The target was bacterial small ribosomal subunit protein bS16: MVVIRLSRGGAKDRPFYNVVVTDSRNRRDGRFIERVGFYDPSAKEGAEGVRFKLDRVNHWVGVGAQVSDTVARLLKGYKPAAA

The starting binder was an antibody Fv: VH: EVQLQESGPSLVKPSQTLSLTCSVTGDSITKNGWSWIRKFPGNKLEYMGYIIFTGITYYHPSLKSRISITRDTSKNQHYLQLSSVTTEDTATYYCANGGRGYWGEGTLVTVSA VL: DIVLTQSPATLSVTPGDSVSLSCRASQSVRNALHWYQQKSHESPRLLIKYASTRESGIPSRFSGSGSGTDFTLSINSVETEDFGMYFCQQIRNLPLTFGGGTKLEIK

The predicted pose of the binder on its target:
């Protein structure tokens, strides 16, 4: 099943997450179809800690991808930067 | 088990608005994307548009002036409205989450005077 | 719009034959290509997703290959239940588009 979820990256003590479209049977941090954003839990105040490519997120959901609980929570609070 | 069922009139007069309902059981429409697709005589398939769990819609550009996809989350239903129909809109209409392999049975809508 | 061209339009075969159905895209869809089967008076049935991944419950005689612009659905040893229409669909870009279909029929 295709899902939108976090894929861990970053350093051992400084996790960083890509928001990826992938098959749910793949390893969390392995192969994916498309990167559609990021989540940096260590982002400094004032720095961009989350970003979504909303047009790509909406596309993949529209064609049947499910959204993990964690990504769904990040999306609910997400306000894109002003243009 | 997810099931989808289309309902609405099978005959619509030209210039009227075609209105169809998709009823979903076994899953919540607030978690996924839901589409309308139609199949014309001659086996041509057209993807009409979707509505996703945030309420955002996409419409095929050729239909954008005439199409509306809406939902009622309390009834777990989503709806297709297509205005100003002509005989060229005669088709079998499906609601679907095709990427997850879920399609309704389809409903034939004939546009005729 | 990405145009999908399916060939041949019709394949007439005897059960037991192996066949290949072609789908060619007007621009790269990478691996974002699905294959559907539709029998008379039925809804489309997803067979292959993302060019090569067989959907759960689909017999192993069905397989998909290709990427970019050139895709193939293969059916090893066609069975009587396999006759019907086969469509490809690209899901890389909006608007989503389908091919014109290939009719698989008994010779």
């Amino acid at each position: 099943m295709v899902v939108i979820r976090l894929s861990r990256g970053g350093a051992k003590d400084r996790p960083f997450y890509n928001v990826v479209v992938t098959d749910s049977r793949n390893r969390r941090d392995g192969r994916f179809i498309e990167r559609v954003g990021f989540y940096d839990p260590s982002a400094k105040e004032g720095a961009e800690g989350v970003r979504f490519k909303l047009d790509r997120v909406n596309h993949w959901v529209g064609v049947g991808a499910q959204v993990s609980d964690t990504v769904a929570r990040l999306l609910k609070g997400y306000k894109p930067a002003a243009a | 088990e997810v099931q989808l069922q289309e309902s609405g009139p099978s005959l619509v007069k030209p210039s009227q608005t075609l209105s169809l309902t998709c009823s979903v059981t076994g899953d919540s429409i607030t978690k996924n994307g839901w589409s309308w697709i139609r199949k014309f005589p001659g086996n041509k398939l057209e993807y009409m548009g979707y509505i996703i769990f945030t309420g955002i819609t996409y419409y095929h550009p050729s239909l954008k002036s005439r199409i509306s996809i809406t939902r009622d989350t309390s009834k777990n239903q989503h709806y297709l409205q297509l205005s100003s129909v002509t005989t060229e809109d005669t088709a079998t209409y499906y609601c679907a989450n095709g990427g997850r392999g879920y399609w309704g049975e389809g409903t034939l809508v004939t546009v005729s005077a | 719009d990405i145009v999908l061209t399916q060939s041949p339009a019709t394949l007439s075969v005897t059960p037991g034959d192996s066949v290949s159905l072609s789908c060619r895209a007007s621009q790269s869809v990478r691996n974002a290509l699905h294959w559907y089967q539709q029998k008379s008076h039925e809804s489309p049935r997803l067979l292959i997703k993302y060019a090569s991944t067989r959907e759960s419950g689909i017999p192993s005689r069905f397989s998909g290959s290709g990427s970019g612009t050139d895709f193939t659905l293969s059916i090893n040893s066609v069975e009587t239940e396999d006759f019907g229409m086969y469509f490809c669909q690209q899901i890389r870009n909006l608007p989503l588009t389908f091919g014109g279909g290939t009719k698989l029929e008994i010779k």

The site centred on a target helix bearing R56 and the stretch from N58 to V63, with V2, I33 and E34 on nearby strands. At the start, CDR-H2 lay against N58, V61 and G62, while CDR-H3 met G64 in the loop beyond. CDR-L3 engaged E34, R56, H59 and V63, and CDR-L2 covered V2, I33 and W60.

All structures and binding outcomes here were computed, and none was measured in an assay. Each candidate was compared with the baseline, the best design up to that point. Numbering runs sequentially along each chain rather than following an antibody scheme. Binder residues are marked VH or VL, and unmarked residues belong to the target.

## Candidate 1: VH I56→S

VH I56→S gave a binder predicted to be on par with the baseline. The isoleucine, in CDR-H2, had only grazed N58, and serine did the same, so the hydrophobic bulk apparently contributed little. VH Y50 gained a hydrogen bond to the N58 backbone, without evident benefit. The baseline stood.

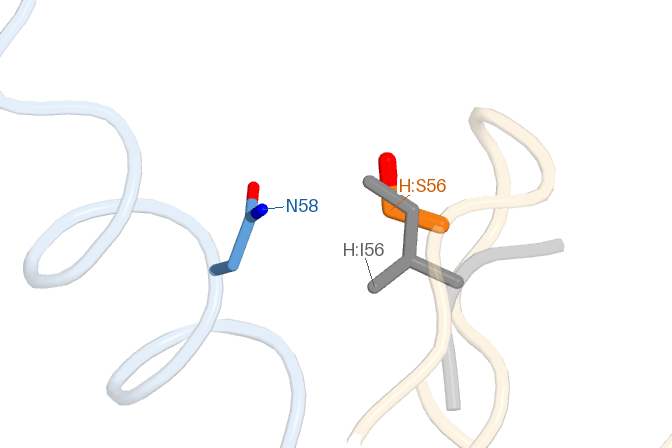
VH I56→S beside N58, with the old side chain in gray, the new one in orange and the target in blue. Throughout, dashed lines are the polar contacts of just the one model drawn; only those that persist from model to model count as bonds in the text.

## Candidate 2: VL I91→G

With VL I91→G, the modelled interaction was disfavoured. This CDR-L3 isoleucine had packed against V63 while its backbone hydrogen-bonded to H59. Glycine yielded no reliable bound structure, perhaps because it both removed the hydrophobic contact and loosened the loop. Isoleucine was kept.

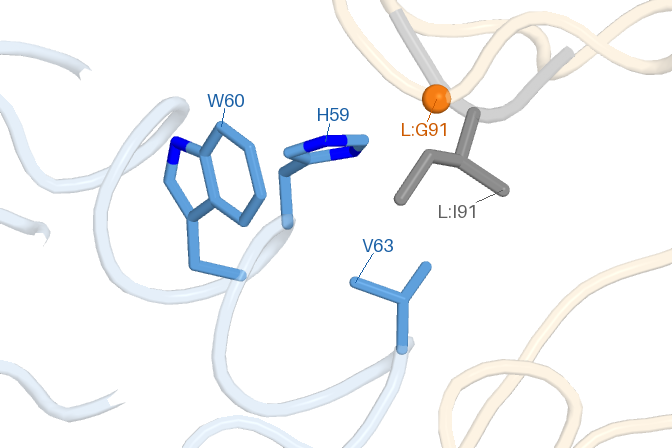
VL I91→G near H59, W60 and V63.

## Candidate 3: VL L96→V

The VL L96→V replacement did not appreciably alter predicted affinity. Leucine, also in CDR-L3, had rested on V63, which the shorter valine scarcely reached. New packing of VH Y50 on H59 and of VL I91 on W60 may have compensated. The replacement was not adopted.

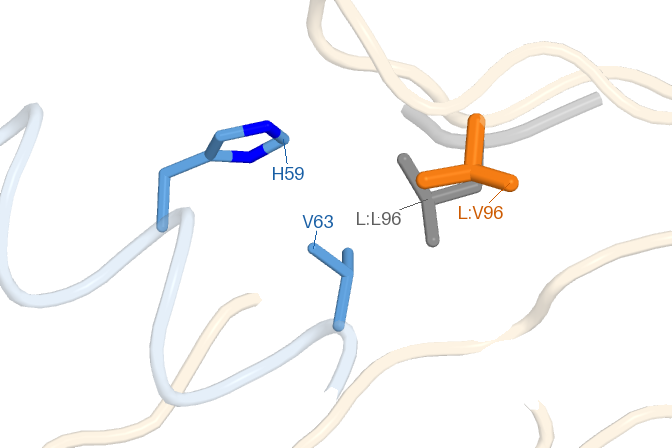
VL L96→V near H59 and V63.

## Candidate 4: VL N93→K

The VL N93→K candidate was expected to bind much like the baseline. The CDR-L3 asparagine had brushed R56 and H59, and lysine brushed only H59. This position seemed too peripheral for the added length and positive charge to matter, and asparagine stayed.

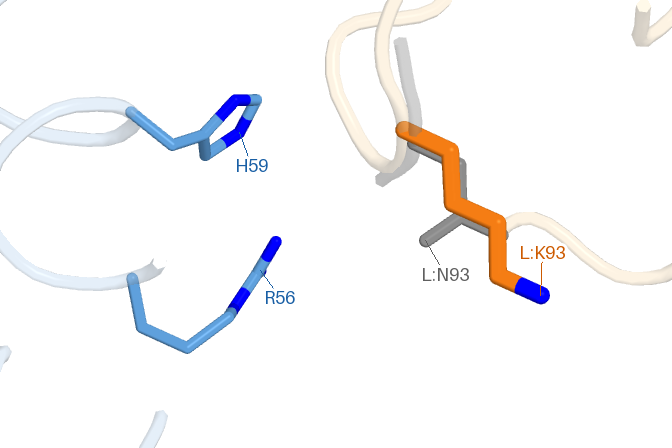
VL N93→K near R56 and H59.

## Candidate 5: VL I91→H

With VL I91→H, the predicted hold on the target loosened. The model could not place the binder with confidence, so no new contacts could be assigned. A flat, polar ring was probably a poor substitute for an aliphatic side chain against V63. The baseline was retained.

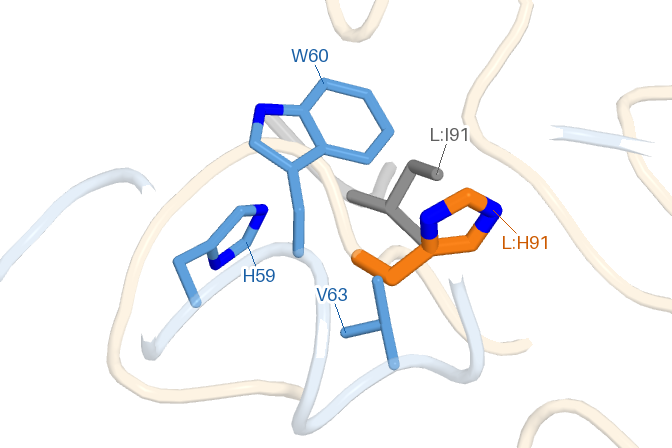
VL I91→H near H59, W60 and V63.

## Candidate 6: VH Y50→Q

VH Y50→Q was predicted to bind about as well as the baseline. The CDR-H2 tyrosine had lain over G62, where the absence of a side chain lets a ring approach the helix. Glutamine instead hydrogen-bonded to the N58 backbone. Elsewhere, VH F53 gained packing on K76 and VH I56 on L54, while VL Y50 left W60. The gains and losses appeared to balance, and tyrosine remained.

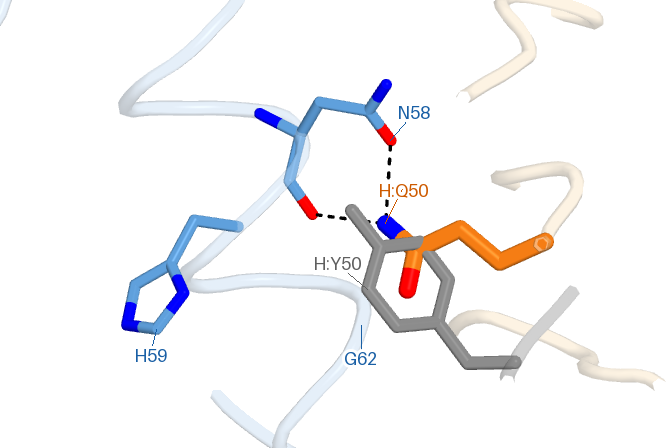
VH Y50→Q beside N58, H59 and G62.

## Candidate 7: VH N97→D

Under VH N97→D, the computed interaction was essentially unaffected. The CDR-H3 asparagine had made glancing contact with V63 and G64, and aspartate did so with G64 alone, finding no partner for its charge. VH Y50 again acquired a hydrogen bond to the N58 backbone. The candidate was set aside.

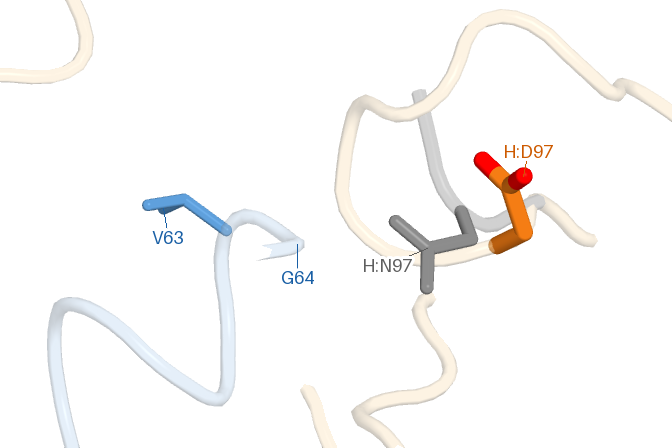
VH N97→D near V63 and G64.

## Candidate 8: VL Y50→L

VL Y50→L left predicted affinity about where it was. In CDR-L2, tyrosine had covered V2, I33 and W60. Leucine kept V2 and I33, while VL I91 took up contact with W60. This strand surface seemed to accept a hydrophobic partner whether or not it was aromatic. The baseline did not change.

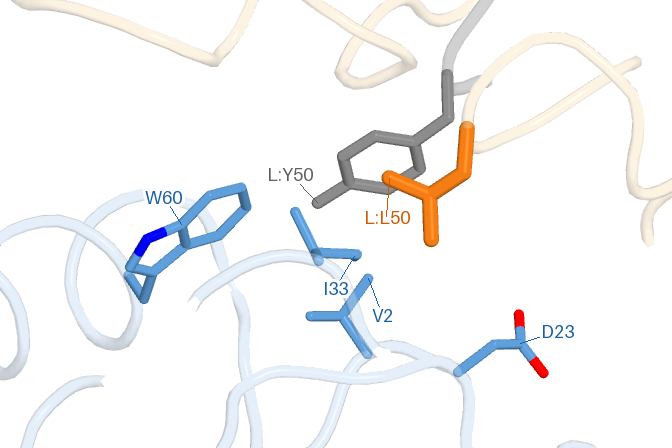
VL Y50→L among V2, D23, I33 and W60.

## Candidate 9: VL R30→G

The VL R30→G candidate was predicted to bind more tightly than the baseline. Neither residue at this CDR-L1 position made a persistent contact with the target, but VL R92 gained a hydrogen bond to the I33 backbone. The effect was therefore probably indirect: removing a long, positive side chain may have let the neighbouring CDR-L3 arginine settle against the strand. This candidate became the baseline.

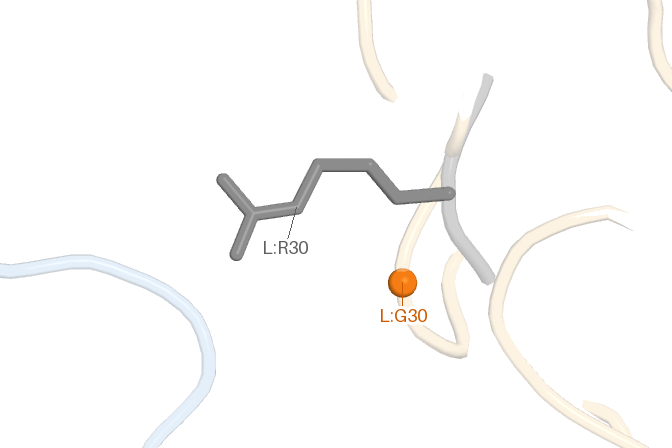
VL R30→G, with no target residue close enough to be drawn.

## Candidate 10: VL I91→V

With VL I91→V, the modelled grip on the target weakened. Valine preserved both the backbone hydrogen bond to H59 and the packing on V63, so the contacts did not explain the loss. Being one carbon smaller, it may have filled the space less completely. Isoleucine stayed in place.

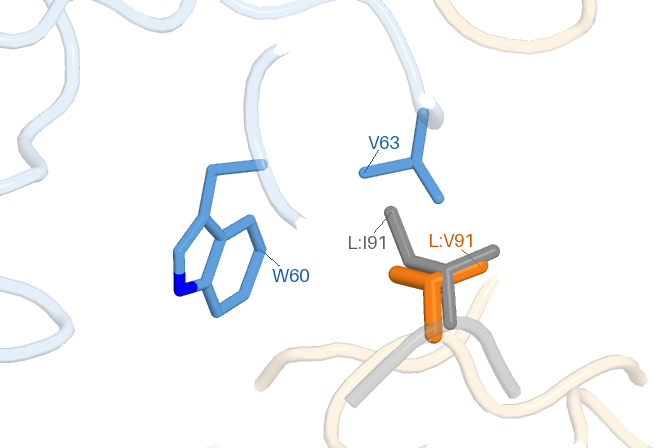
VL I91→V near W60 and V63.

## Candidate 11: VL R92→P

VL R92→P made a poorer predicted binder than the baseline. Despite lying close to the like charge of R56, the arginine had bonded to the I33 backbone and used its own backbone to bond to R56 and H59. No dependable pose emerged with proline, which lacks both a polar side chain and a backbone NH. It probably disrupted this network or the shape of CDR-L3, and it was not carried forward.

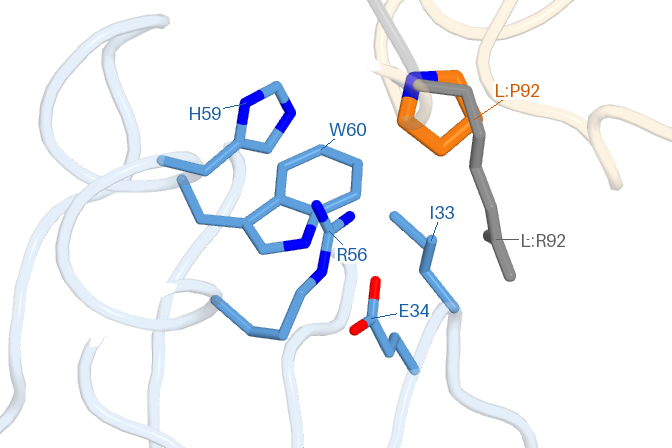
VL R92→P near I33, E34, R56, H59 and W60.

## Candidate 12: VH Y50→R

Under VH Y50→R, the predicted interaction was neither favoured nor disfavoured. Like glutamine, arginine traded the ring's packing on G62 for a hydrogen bond to the N58 backbone. A long hydrogen-bond donor, charged or neutral, thus seemed an adequate substitute. The baseline kept its tyrosine.

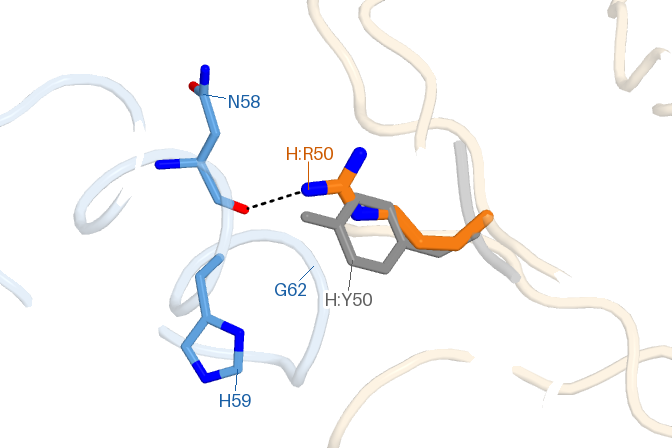
VH Y50→R beside N58, H59 and G62.

## Candidate 13: VH Y50→N

The VH Y50→N replacement decreased predicted affinity. Asparagine came only into marginal contact with N58 and G62. Although VH F53 gained packing on A72, both VL Y50 and VL R92 lost their contacts with I33. Asparagine was probably too short either to pack as tyrosine did or to bond as glutamine and arginine did. It was discarded.

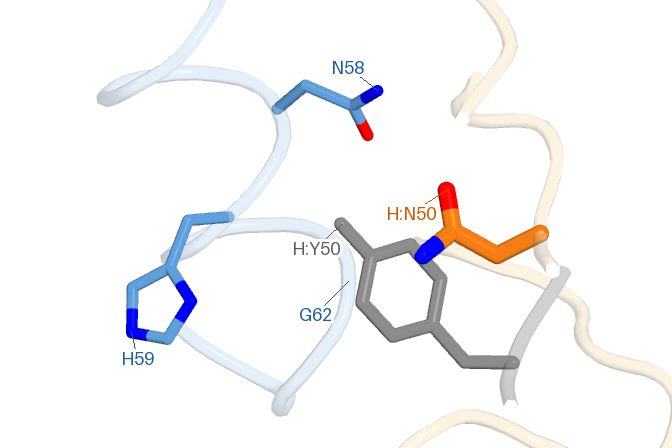
VH Y50→N beside N58, H59 and G62.

## Candidate 14: VL L94→S

The VL L94→S candidate was predicted to bind far more tightly than the baseline. The CDR-L3 leucine had packed against H59, whereas serine formed a hydrogen bond to it. Histidine has polar ring nitrogens, and a small hydroxyl partner plausibly suited it better than a bulky hydrocarbon. No other contact changed notably. The new baseline carried both VL R30→G and VL L94→S.

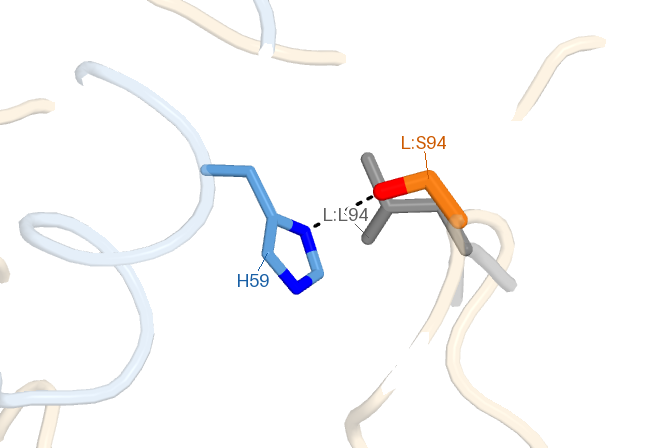
VL L94→S beside H59.

## Candidate 15: VL I91→P

With VL I91→P, the computed hold on the target slackened. Proline retained the backbone hydrogen bond to H59 and the packing on V63, and VL R92 no longer sat close to R56, so the contacts offered no clear cause. As with the other replacements here, a poorer match to the space that isoleucine filled was a possible reason. The baseline stood.

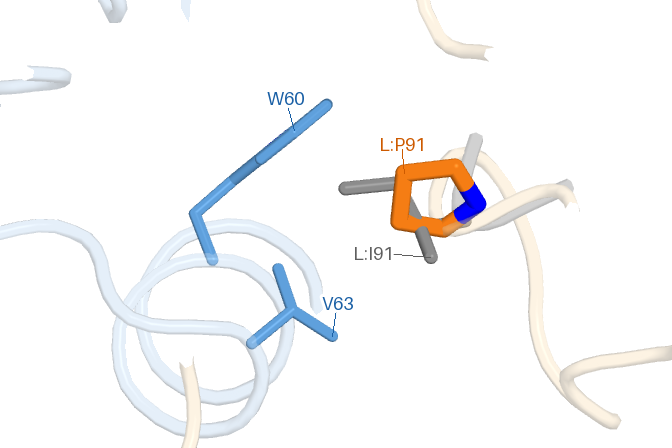
VL I91→P near W60 and V63.

## Candidate 16: VH R100→F

VH R100→F was predicted to be a better binder than the baseline. This CDR-H3 arginine had packed on G64 in the starting design, but in the baseline it only skimmed G62 and V63. Phenylalanine packed against V63. Its nonpolar ring presumably covered the valine better than a flexible, charged side chain could, and the replacement was adopted.

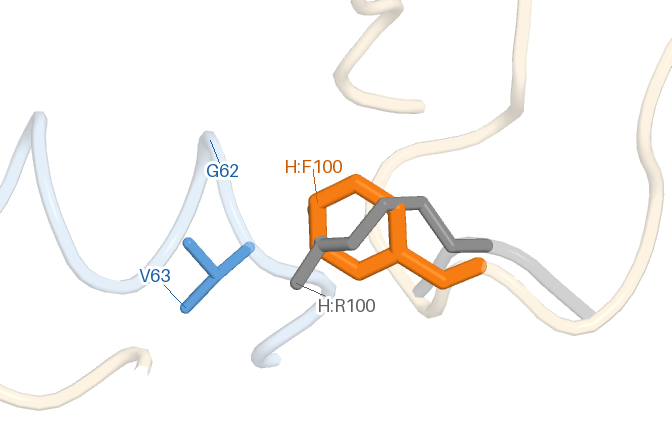
VH R100→F near G62 and V63.

## The resulting design

The best design combined VL R30→G, VL L94→S and VH R100→F. It was predicted to bind far better than the starting Fv, and its interface was modelled with confidence.

Its sequence was: VH: EVQLQESGPSLVKPSQTLSLTCSVTGDSITKNGWSWIRKFPGNKLEYMGYIIFTGITYYHPSLKSRISITRDTSKNQHYLQLSSVTTEDTATYYCANGGFGYWGEGTLVTVSA VL: DIVLTQSPATLSVTPGDSVSLSCRASQSVGNALHWYQQKSHESPRLLIKYASTRESGIPSRFSGSGSGTDFTLSINSVETEDFGMYFCQQIRNSPLTFGGGTKLEIK

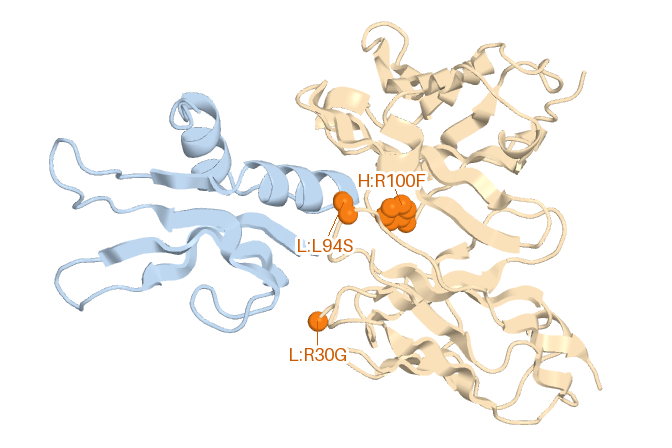
The final complex, with the target in pale blue, the binder in pale orange and the side chains that differ from the start as orange spheres.

## What the predictions favoured

The predictions favoured polar partners for H59 and hydrophobic cover for V63, with CDR-L3 supplying much of both. Serine at VL 94, hydrogen-bonded to H59, gave the largest gain. V63 was covered by isoleucine at VL 91, phenylalanine at VH 100 and leucine at VL 96, where valine was also tolerated. Arginine at VL 92 linked I33, R56 and H59, apparently helped by glycine at VL 30.

Along the helix, VH 50 called for a side chain with reach: tyrosine, glutamine or arginine. VH I52 and VH F53 packed on V61 but were never varied. On the strands, V2 and I33 accepted tyrosine or leucine at VL 50. The replacements tried at VH 56, VH 97 and VL 93 made little difference.

The predictions disfavoured every replacement tried for VL I91, even valine, along with proline at VL 92 and the short asparagine at VH 50. They also argued against keeping leucine at VL 94, or arginine at VL 30 and VH 100, where its charge found no partner on the target.